# Interface mutations in a nanobody against a DUF190 domain-containing protein

The starting design is a nanobody (VHH) modelled against a DUF190 domain-containing protein from Chloroflexota. Its CDR3 runs alongside a target strand, while CDR1 and CDR2 rest on a neighboring helix.

Target sequence: MIIQTCKGKRIRIFIGEAQEWHGKPLYRAIVEAVQQHGAAGATVMRGIEGFGPEHHLSTERLPDISENLPILIDIIERTDRVEALLPLLDGMVQRGMITVTSVEIISKKQY

Starting design: EVQLVESGGGLVQAGGSLRLFCAASGFTYDYYTTAWLRQAPGKRREWVADINTHGRTNYADSVKDRFTISRDNAKNTVSLQMNSLKPEDTAIYFCARAEGIIAGGIRMPLEPYDYWGQGTQVTVSS

The two are predicted to dock like this:
């Protein structure tokens, strides 16, 4: 068995569920955009409840908006493919945060 | 080793201008946010402005339209142009950097900054 690794990046996008991009939910627009750029995948996770570090996320209306829960989008991709995505994502996320961390991607497939 | 060094502080009359510089060395990431923060005597540190690696900028309301943050890739510096200075702008100004973070429109007074400069004094007299 040969274990292979490659260098990648984990992109995490922190936004609100009710945010929009040209009339559709922002989280959906982000998934579509990264898919169009050839990313291998993106996972959208809906938080049950959440706050920013000292301040609320951009939605101070958590009690008023049960449908405006925090959204985390998790993208893991090769380092060379991530560099084309980040300017696009930075432009789409007007209220939120993007974190980028280095990862080693482990392949479990045998040859 | 990551180092940030501020310069350009000094004494200036109200209504005047100063330009601060933050020189950076030893960085290991390509994706980061650089910020200016300030601390007046007897007050908590407050965020002033930031710029990320893509050039996107954000400003505190108290300095918007008076201060401009910019990057000079040739000199590996971030600068803060401060115009129309007021006595309330008197503070020690720090630059700080958070690797791996691209903030979008969020104000975070307790910042995830891993690296800090020593600060440069700005004094605005009336």
């Amino acid at each position: 068995m040969i274990i292979q690794t490659c260098k990648g990046k984990r992109i995490r996008i922190f936004i609100g569920e009710a945010q929009e991009w040209h009339g559709k939910p922002l989280y959906r627009a982000i998934v579509e955009a990264v898919q169009q750029h050839g990313a291998a995948g993106a996972t959208v996770m809906r938080g049950i409840e959440g706050f920013g570090p000292e301040h609320h996320l951009s939605t101070e209306r958590l009690p008023d908006i049960s449908e405006n829960l925090p959204i985390l989008i998790d993208i893991i991709e090769r380092t060379d493919r991530v560099e084309a995505l980040l300017p696009l994502l930075d432009g789409m996320v007007q209220r939120g945060m993007i974190t980028v961390t280095s990862v080693e991607i482990i392949s479990k497939k045998q040859y | 080793e990551v180092q940030l060094v501020e310069s350009g502080g000094g004494l200036v009359q109200a209504g005047g201008s100063l330009r601060l510089f933050c020189a950076a060395s030893g960085f290991t990431y390509d994706y980061y946010t650089t910020a200016w923060l300030r601390q007046a005597p007897g007050k908590r540190r407050e965020w002033v402005a930031d710029i990320n690696t893509h050039g996107r900028t954000n400003y505190a309301d108290s300095v918007k339209d008076r201060f401009t943050i910019s990057r000079d890739n040739a000199k590996n510096t971030v600068s803060l142009q401060m115009n129309s200075l007021k006595p309330e702008d008197t503070a020690i100004y720090f630059c700080a950097r958070a690797e791996g973070i691209i903030a979008g429109g969020i104000r975070m007074p307790l910042e995830p900054y891993d690296y800090w400069g020593q600060g440069t004094q700005v004094t605005v007299s009336s």

Numbering is sequential along each chain, not an antibody scheme. Binder G100, I102 and G104 pair backbone to backbone with target V100, I98 and G96, and binder I101 and M108 lie against target M97. Along the helix, binder Y31 and H54 cover target L86, while binder N52 and R56 hydrogen-bond to target D90.

All structures, and the effect of every mutation, are computational predictions rather than measurements. Each trial is compared with the incumbent, the best design up to that point.

## Trial 1: D30H, N52R and I101S

Combining D to H at position 30, N to R at position 52 and I to S at position 101 weakens predicted binding. Binder D30 sits unfavorably near target E83, but N52 bonds to target D90 and I101 touches target M97. Losing those two contacts may outweigh any relief of repulsion, although the variant cannot be placed reliably.

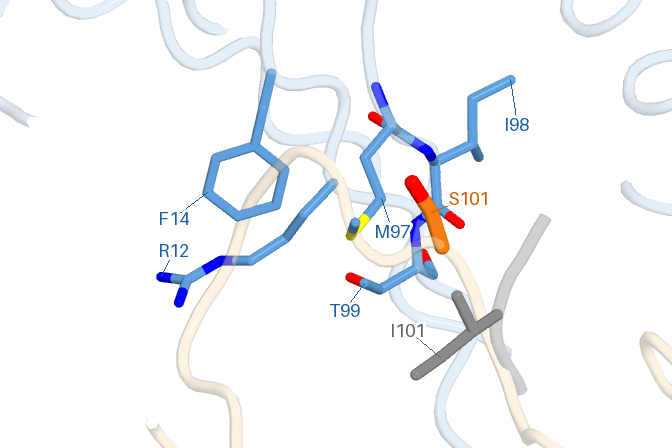
I101S laid onto the incumbent's pose, with the old side chain gray, the new one orange, and target R12, F14, M97, I98 and T99 blue. The close-ups each come from a single predicted structure, whose polar contacts are dashed; only those that persist from model to model count as bonds in the text.

## Trial 2: G104V

G to V at position 104 is predicted to impair binding. The glycine pairs with the backbone of target G96, and the valine variant has no dependable pose. A branched side chain may crowd this pairing.

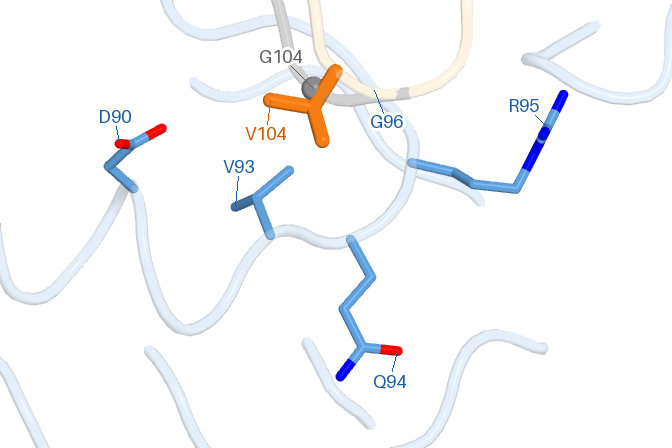
G104V beside target V93, Q94, R95 and G96.

## Trial 3: G100R

With G to R at position 100, computed binding goes down. Binder G100 makes a backbone hydrogen bond with target V100. Arginine's contacts are uncertain, but a long, charged side chain plausibly fits poorly beside this nonpolar residue.

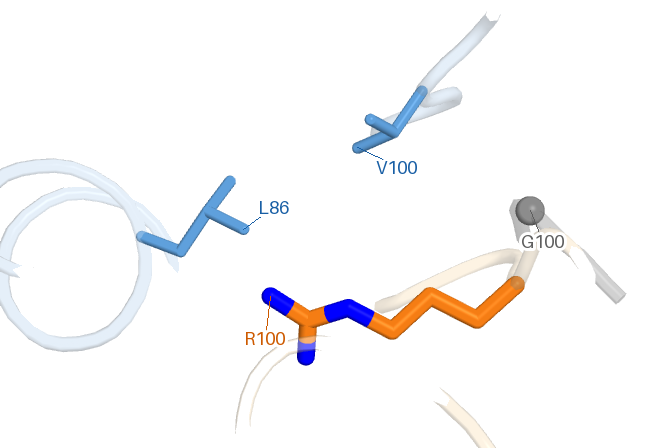
G100R near target L86 and V100.

## Trial 4: R56Q

R to Q at position 56 is predicted to be deleterious. The arginine forms a salt bridge with target D90 and hydrogen-bonds to target Q94 and the backbone of D90 and V93. Neutral glutamine cannot keep the charge pairing, which may explain why no clear binding mode emerges.

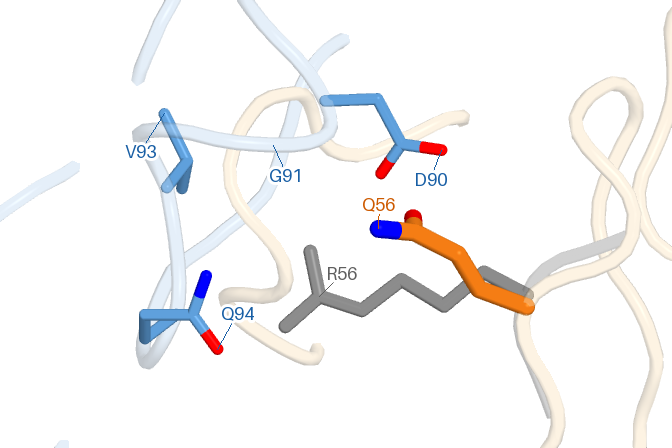
R56Q laid onto the incumbent's pose, with target D90, G91, V93 and Q94.

## Trial 5: G104T

The mutation G to T at position 104 makes the modelled interface deteriorate. Glycine's backbone bond to target G96 gives way to an uncertain pose. Threonine is branched like valine but more polar, so shape seems the likelier obstacle.

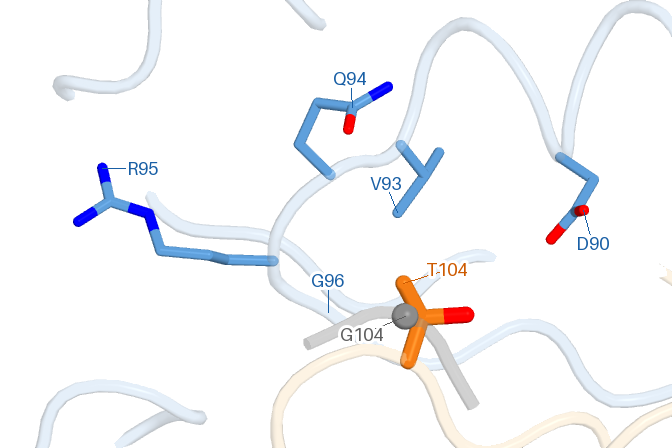
G104T beside target V93, Q94, R95 and G96.

## Trial 6: R56S

After R to S at position 56, predicted binding is weaker. Serine has neither the charge nor the reach to reproduce arginine's bonds around target D90, and its placement is unresolved. Together with glutamine, it suggests that the positive charge matters.

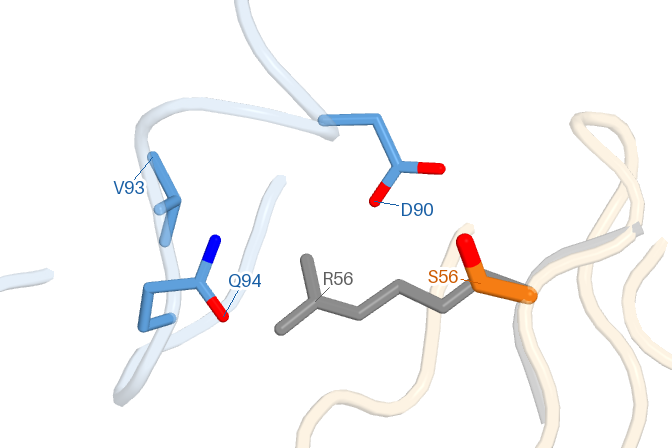
R56S laid onto the incumbent's pose, with target D90, V93 and Q94.

## Trial 7: Y31T

Y to T at position 31 lowers computed binding. The tyrosine hydrogen-bonds to target E83 and leans on target L86. Threonine is probably too short to do both, though the model does not settle on a pose.

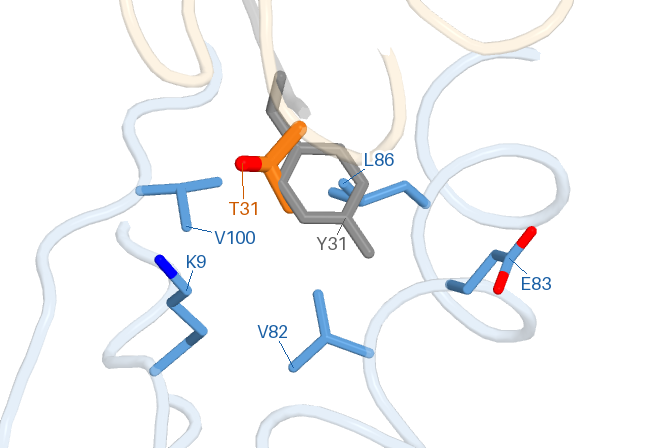
Y31T among target V82, E83, L86 and V100.

## Trial 8: Y31K, I102M and P109K

Together, Y to K at position 31, I to M at position 102 and P to K at position 109 are predicted to impair binding. In the incumbent, Y31 covers target L86, I102 touches target D90 and pairs with target I98, and P109 has no consistent partner. The variant's contacts are uncertain. Losing the ring may contribute, as in trial 7, but the mutations cannot be separated.

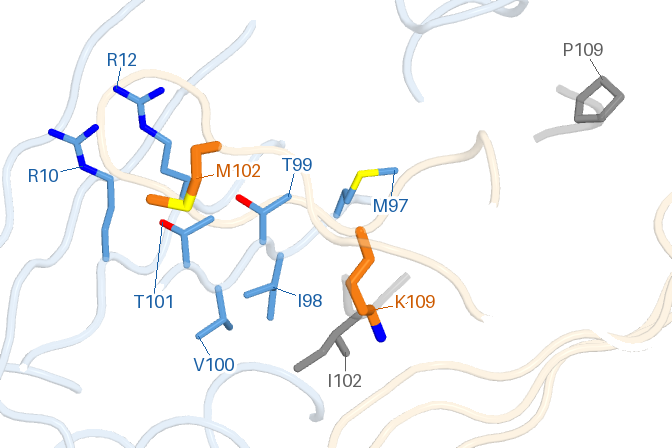
I102M and P109K laid onto the incumbent's pose, with target R10, R12 and M97 through T101.

## Trial 9: D30E, H54Q and I101V

With D to E at position 30, H to Q at position 54 and I to V at position 101, the modelled interface deteriorates. The set keeps a negative charge at a site near target E83, removes the ring from target L86 and P87, and shortens a side chain touching target M97. No trustworthy pose shows which matters, and the starting design remains the incumbent.

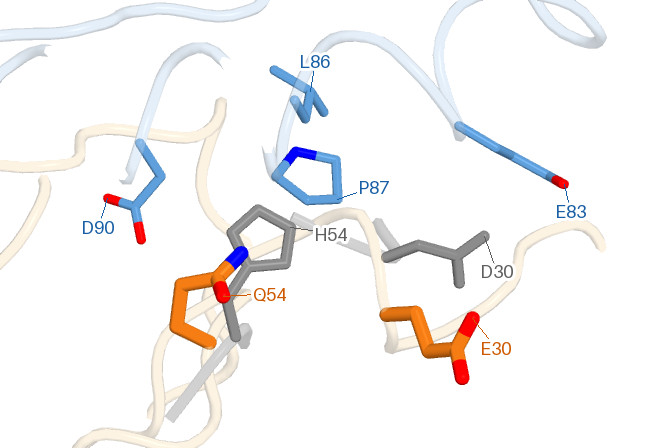
H54Q and D30E with target E83, L86, P87 and D90.

## Trial 10: H54F

H to F at position 54 is predicted to improve binding. Phenylalanine retains histidine's contacts with target L86 and P87 and also reaches target D90. Its larger, nonpolar ring probably suits the leucine and proline surface better. Although binder R56 loses its hydrogen bond to target Q94, this variant becomes the incumbent.

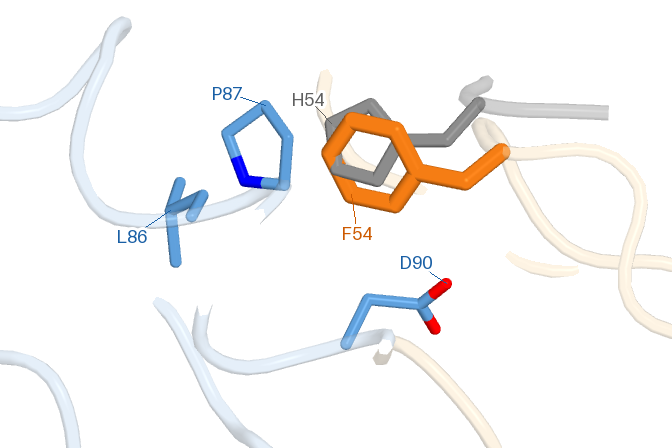
H54F against target L86, P87 and D90.

## Trial 11: Y31R

Y to R at position 31 sends computed binding sharply down. In this incumbent, the tyrosine lies against target L86 and V100, whereas the arginine variant cannot be positioned with confidence. This hydrophobic patch appears to prefer a ring to the small or charged replacements tried.

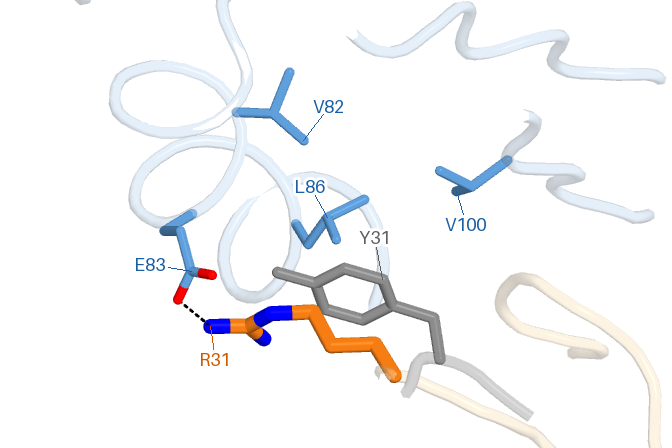
Y31R among target V82, E83, L86 and V100.

## Trial 12: P112L

With P to L at position 112, predicted binding is much stronger. Proline makes no lasting target contact, while leucine reaches target M97. Added hydrophobic cover for the methionine is a likely reason, and removing proline may also let CDR3 adjust. The mutation is carried forward alongside F54.

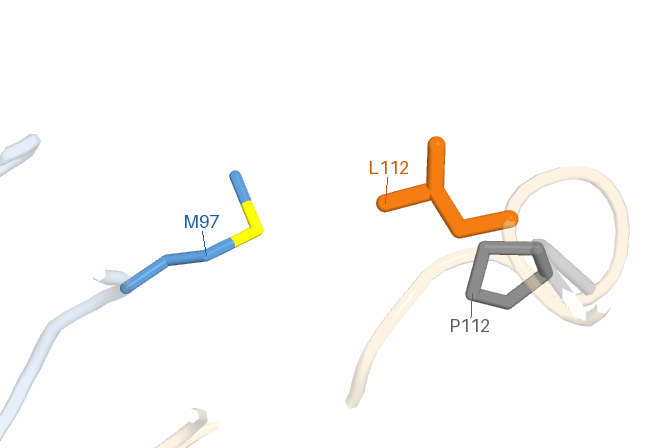
P112L next to target M97.

## Trial 13: I102Y

I to Y at position 102 is predicted to be strongly deleterious. The isoleucine makes a backbone hydrogen bond with target I98. Tyrosine only grazes target M97 and I98, and the nanobody shifts, suggesting that the bulky ring disrupts the strand pairing.

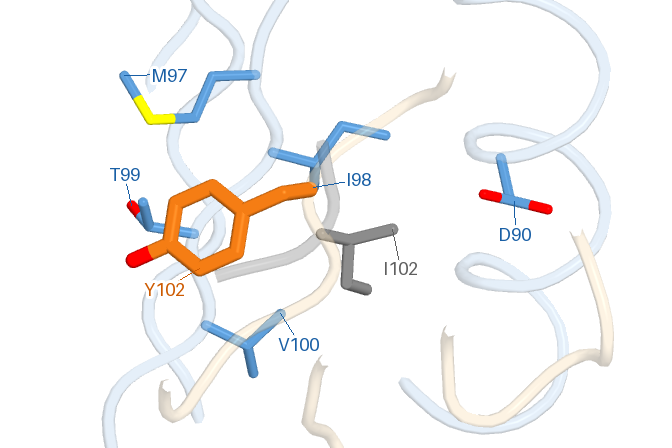
I102Y with target D90 and M97 through V100.

## Trial 14: Y29D, I101V and M108L

On combining Y to D at position 29, I to V at position 101 and M to L at position 108, the modelled interface improves. Binder Y29 touches target V100 and bonds to its backbone, and D29 gives up both contacts. Binder I101 rests on target M97, whereas V101 only brushes target M97, I98 and T99. Conversely, binder L108 sits against M97, which the methionine it replaces scarcely reaches.

Leucine's closer fit may outweigh the losses, but no variant isolates it. All three mutations enter the incumbent.

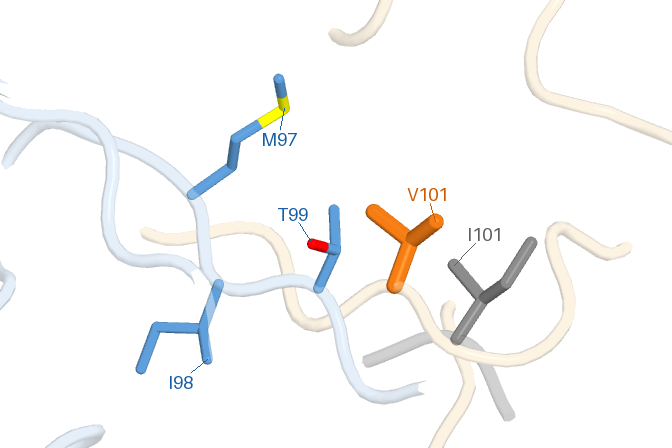
I101V beside target M97, I98 and T99.

## Trial 15: N52H

N to H at position 52 weakens predicted binding. Both side chains hydrogen-bond to target D90, so the contacts do not explain the difference. Asparagine is retained.

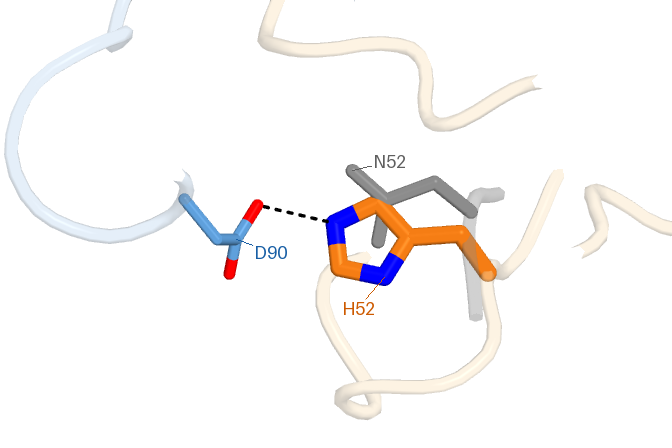
N52H next to target D90.

## Trial 16: I106F

After I to F at position 106, computed binding goes down. Isoleucine lies across target R95, G96 and M97. Phenylalanine keeps the latter two but trades R95 for target P53, so the ring may fit the start of the strand less well.

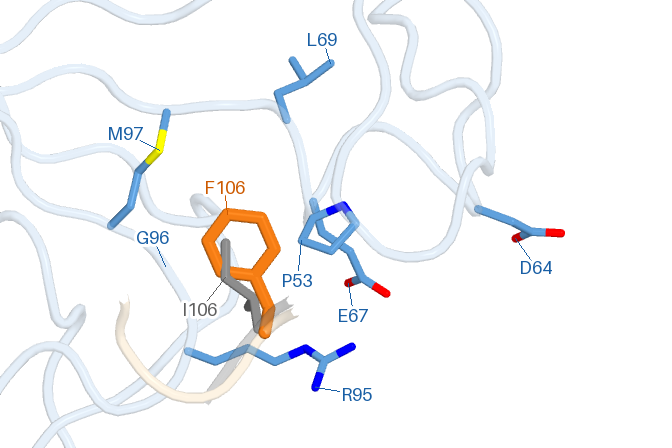
I106F among target P53, D64, E67, L69, R95, G96 and M97.

## Trial 17: D29F, V101I and G104A

D to F at position 29, V to I at position 101 and G to A at position 104 are together predicted to impair binding severely. Binder position 29 still has no stable partner, and I101 gains closer contact with target M97 and T99. Binder A104 touches target V93 and keeps the backbone bond to target G96, but loses the one to R95. Binder I102 also gains contact with target L86 and I98.

The extra packing does not account for the decline. Replacing glycine is a plausible cause, given trials 2 and 5, but alanine is not tested alone.

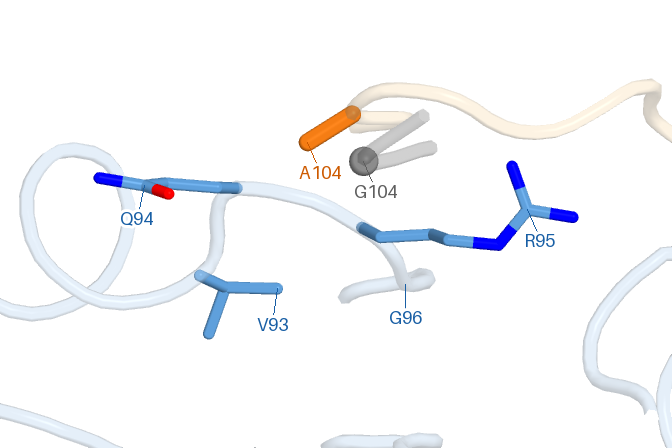
G104A beside target V93, Q94, R95 and G96.

## The final design

The best design overall is the variant from trial 14, whose predicted binding is much stronger than the start's and whose interface is modelled with confidence. It differs from the start by D29, F54, V101, L108 and L112.

Final design: EVQLVESGGGLVQAGGSLRLFCAASGFTDDYYTTAWLRQAPGKRREWVADINTFGRTNYADSVKDRFTISRDNAKNTVSLQMNSLKPEDTAIYFCARAEGVIAGGIRLPLELYDYWGQGTQVTVSS

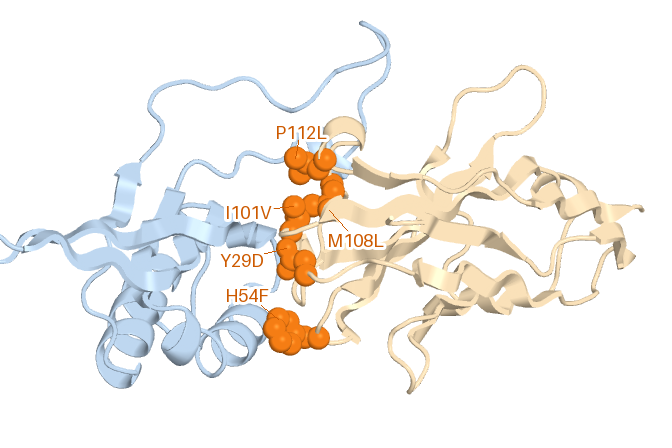
The whole final complex, with the target pale blue, the binder pale orange and side chains that differ from the start as orange spheres.

## What this target wants from a binder

Along the strand, the predictions favor backbone pairing through binder G100, I102 and G104, with glycine kept at positions 100 and 104 and isoleucine at 102. Around target M97 they favor aliphatic side chains: binder I106, L108 and L112. The evidence is clearest for L112, while L108 is supported only as part of a combination.

On the helix, they favor aromatic rings over target L86, supplied by binder Y31 and F54. Target D90 is best served by a hydrogen bond from binder N52 and a salt bridge from binder R56.

The predictions argue against adding side chains at the two paired glycines, placing bulky rings at positions 102 or 106, putting small or charged residues at position 31, using histidine at 52, and removing the positive charge at 56.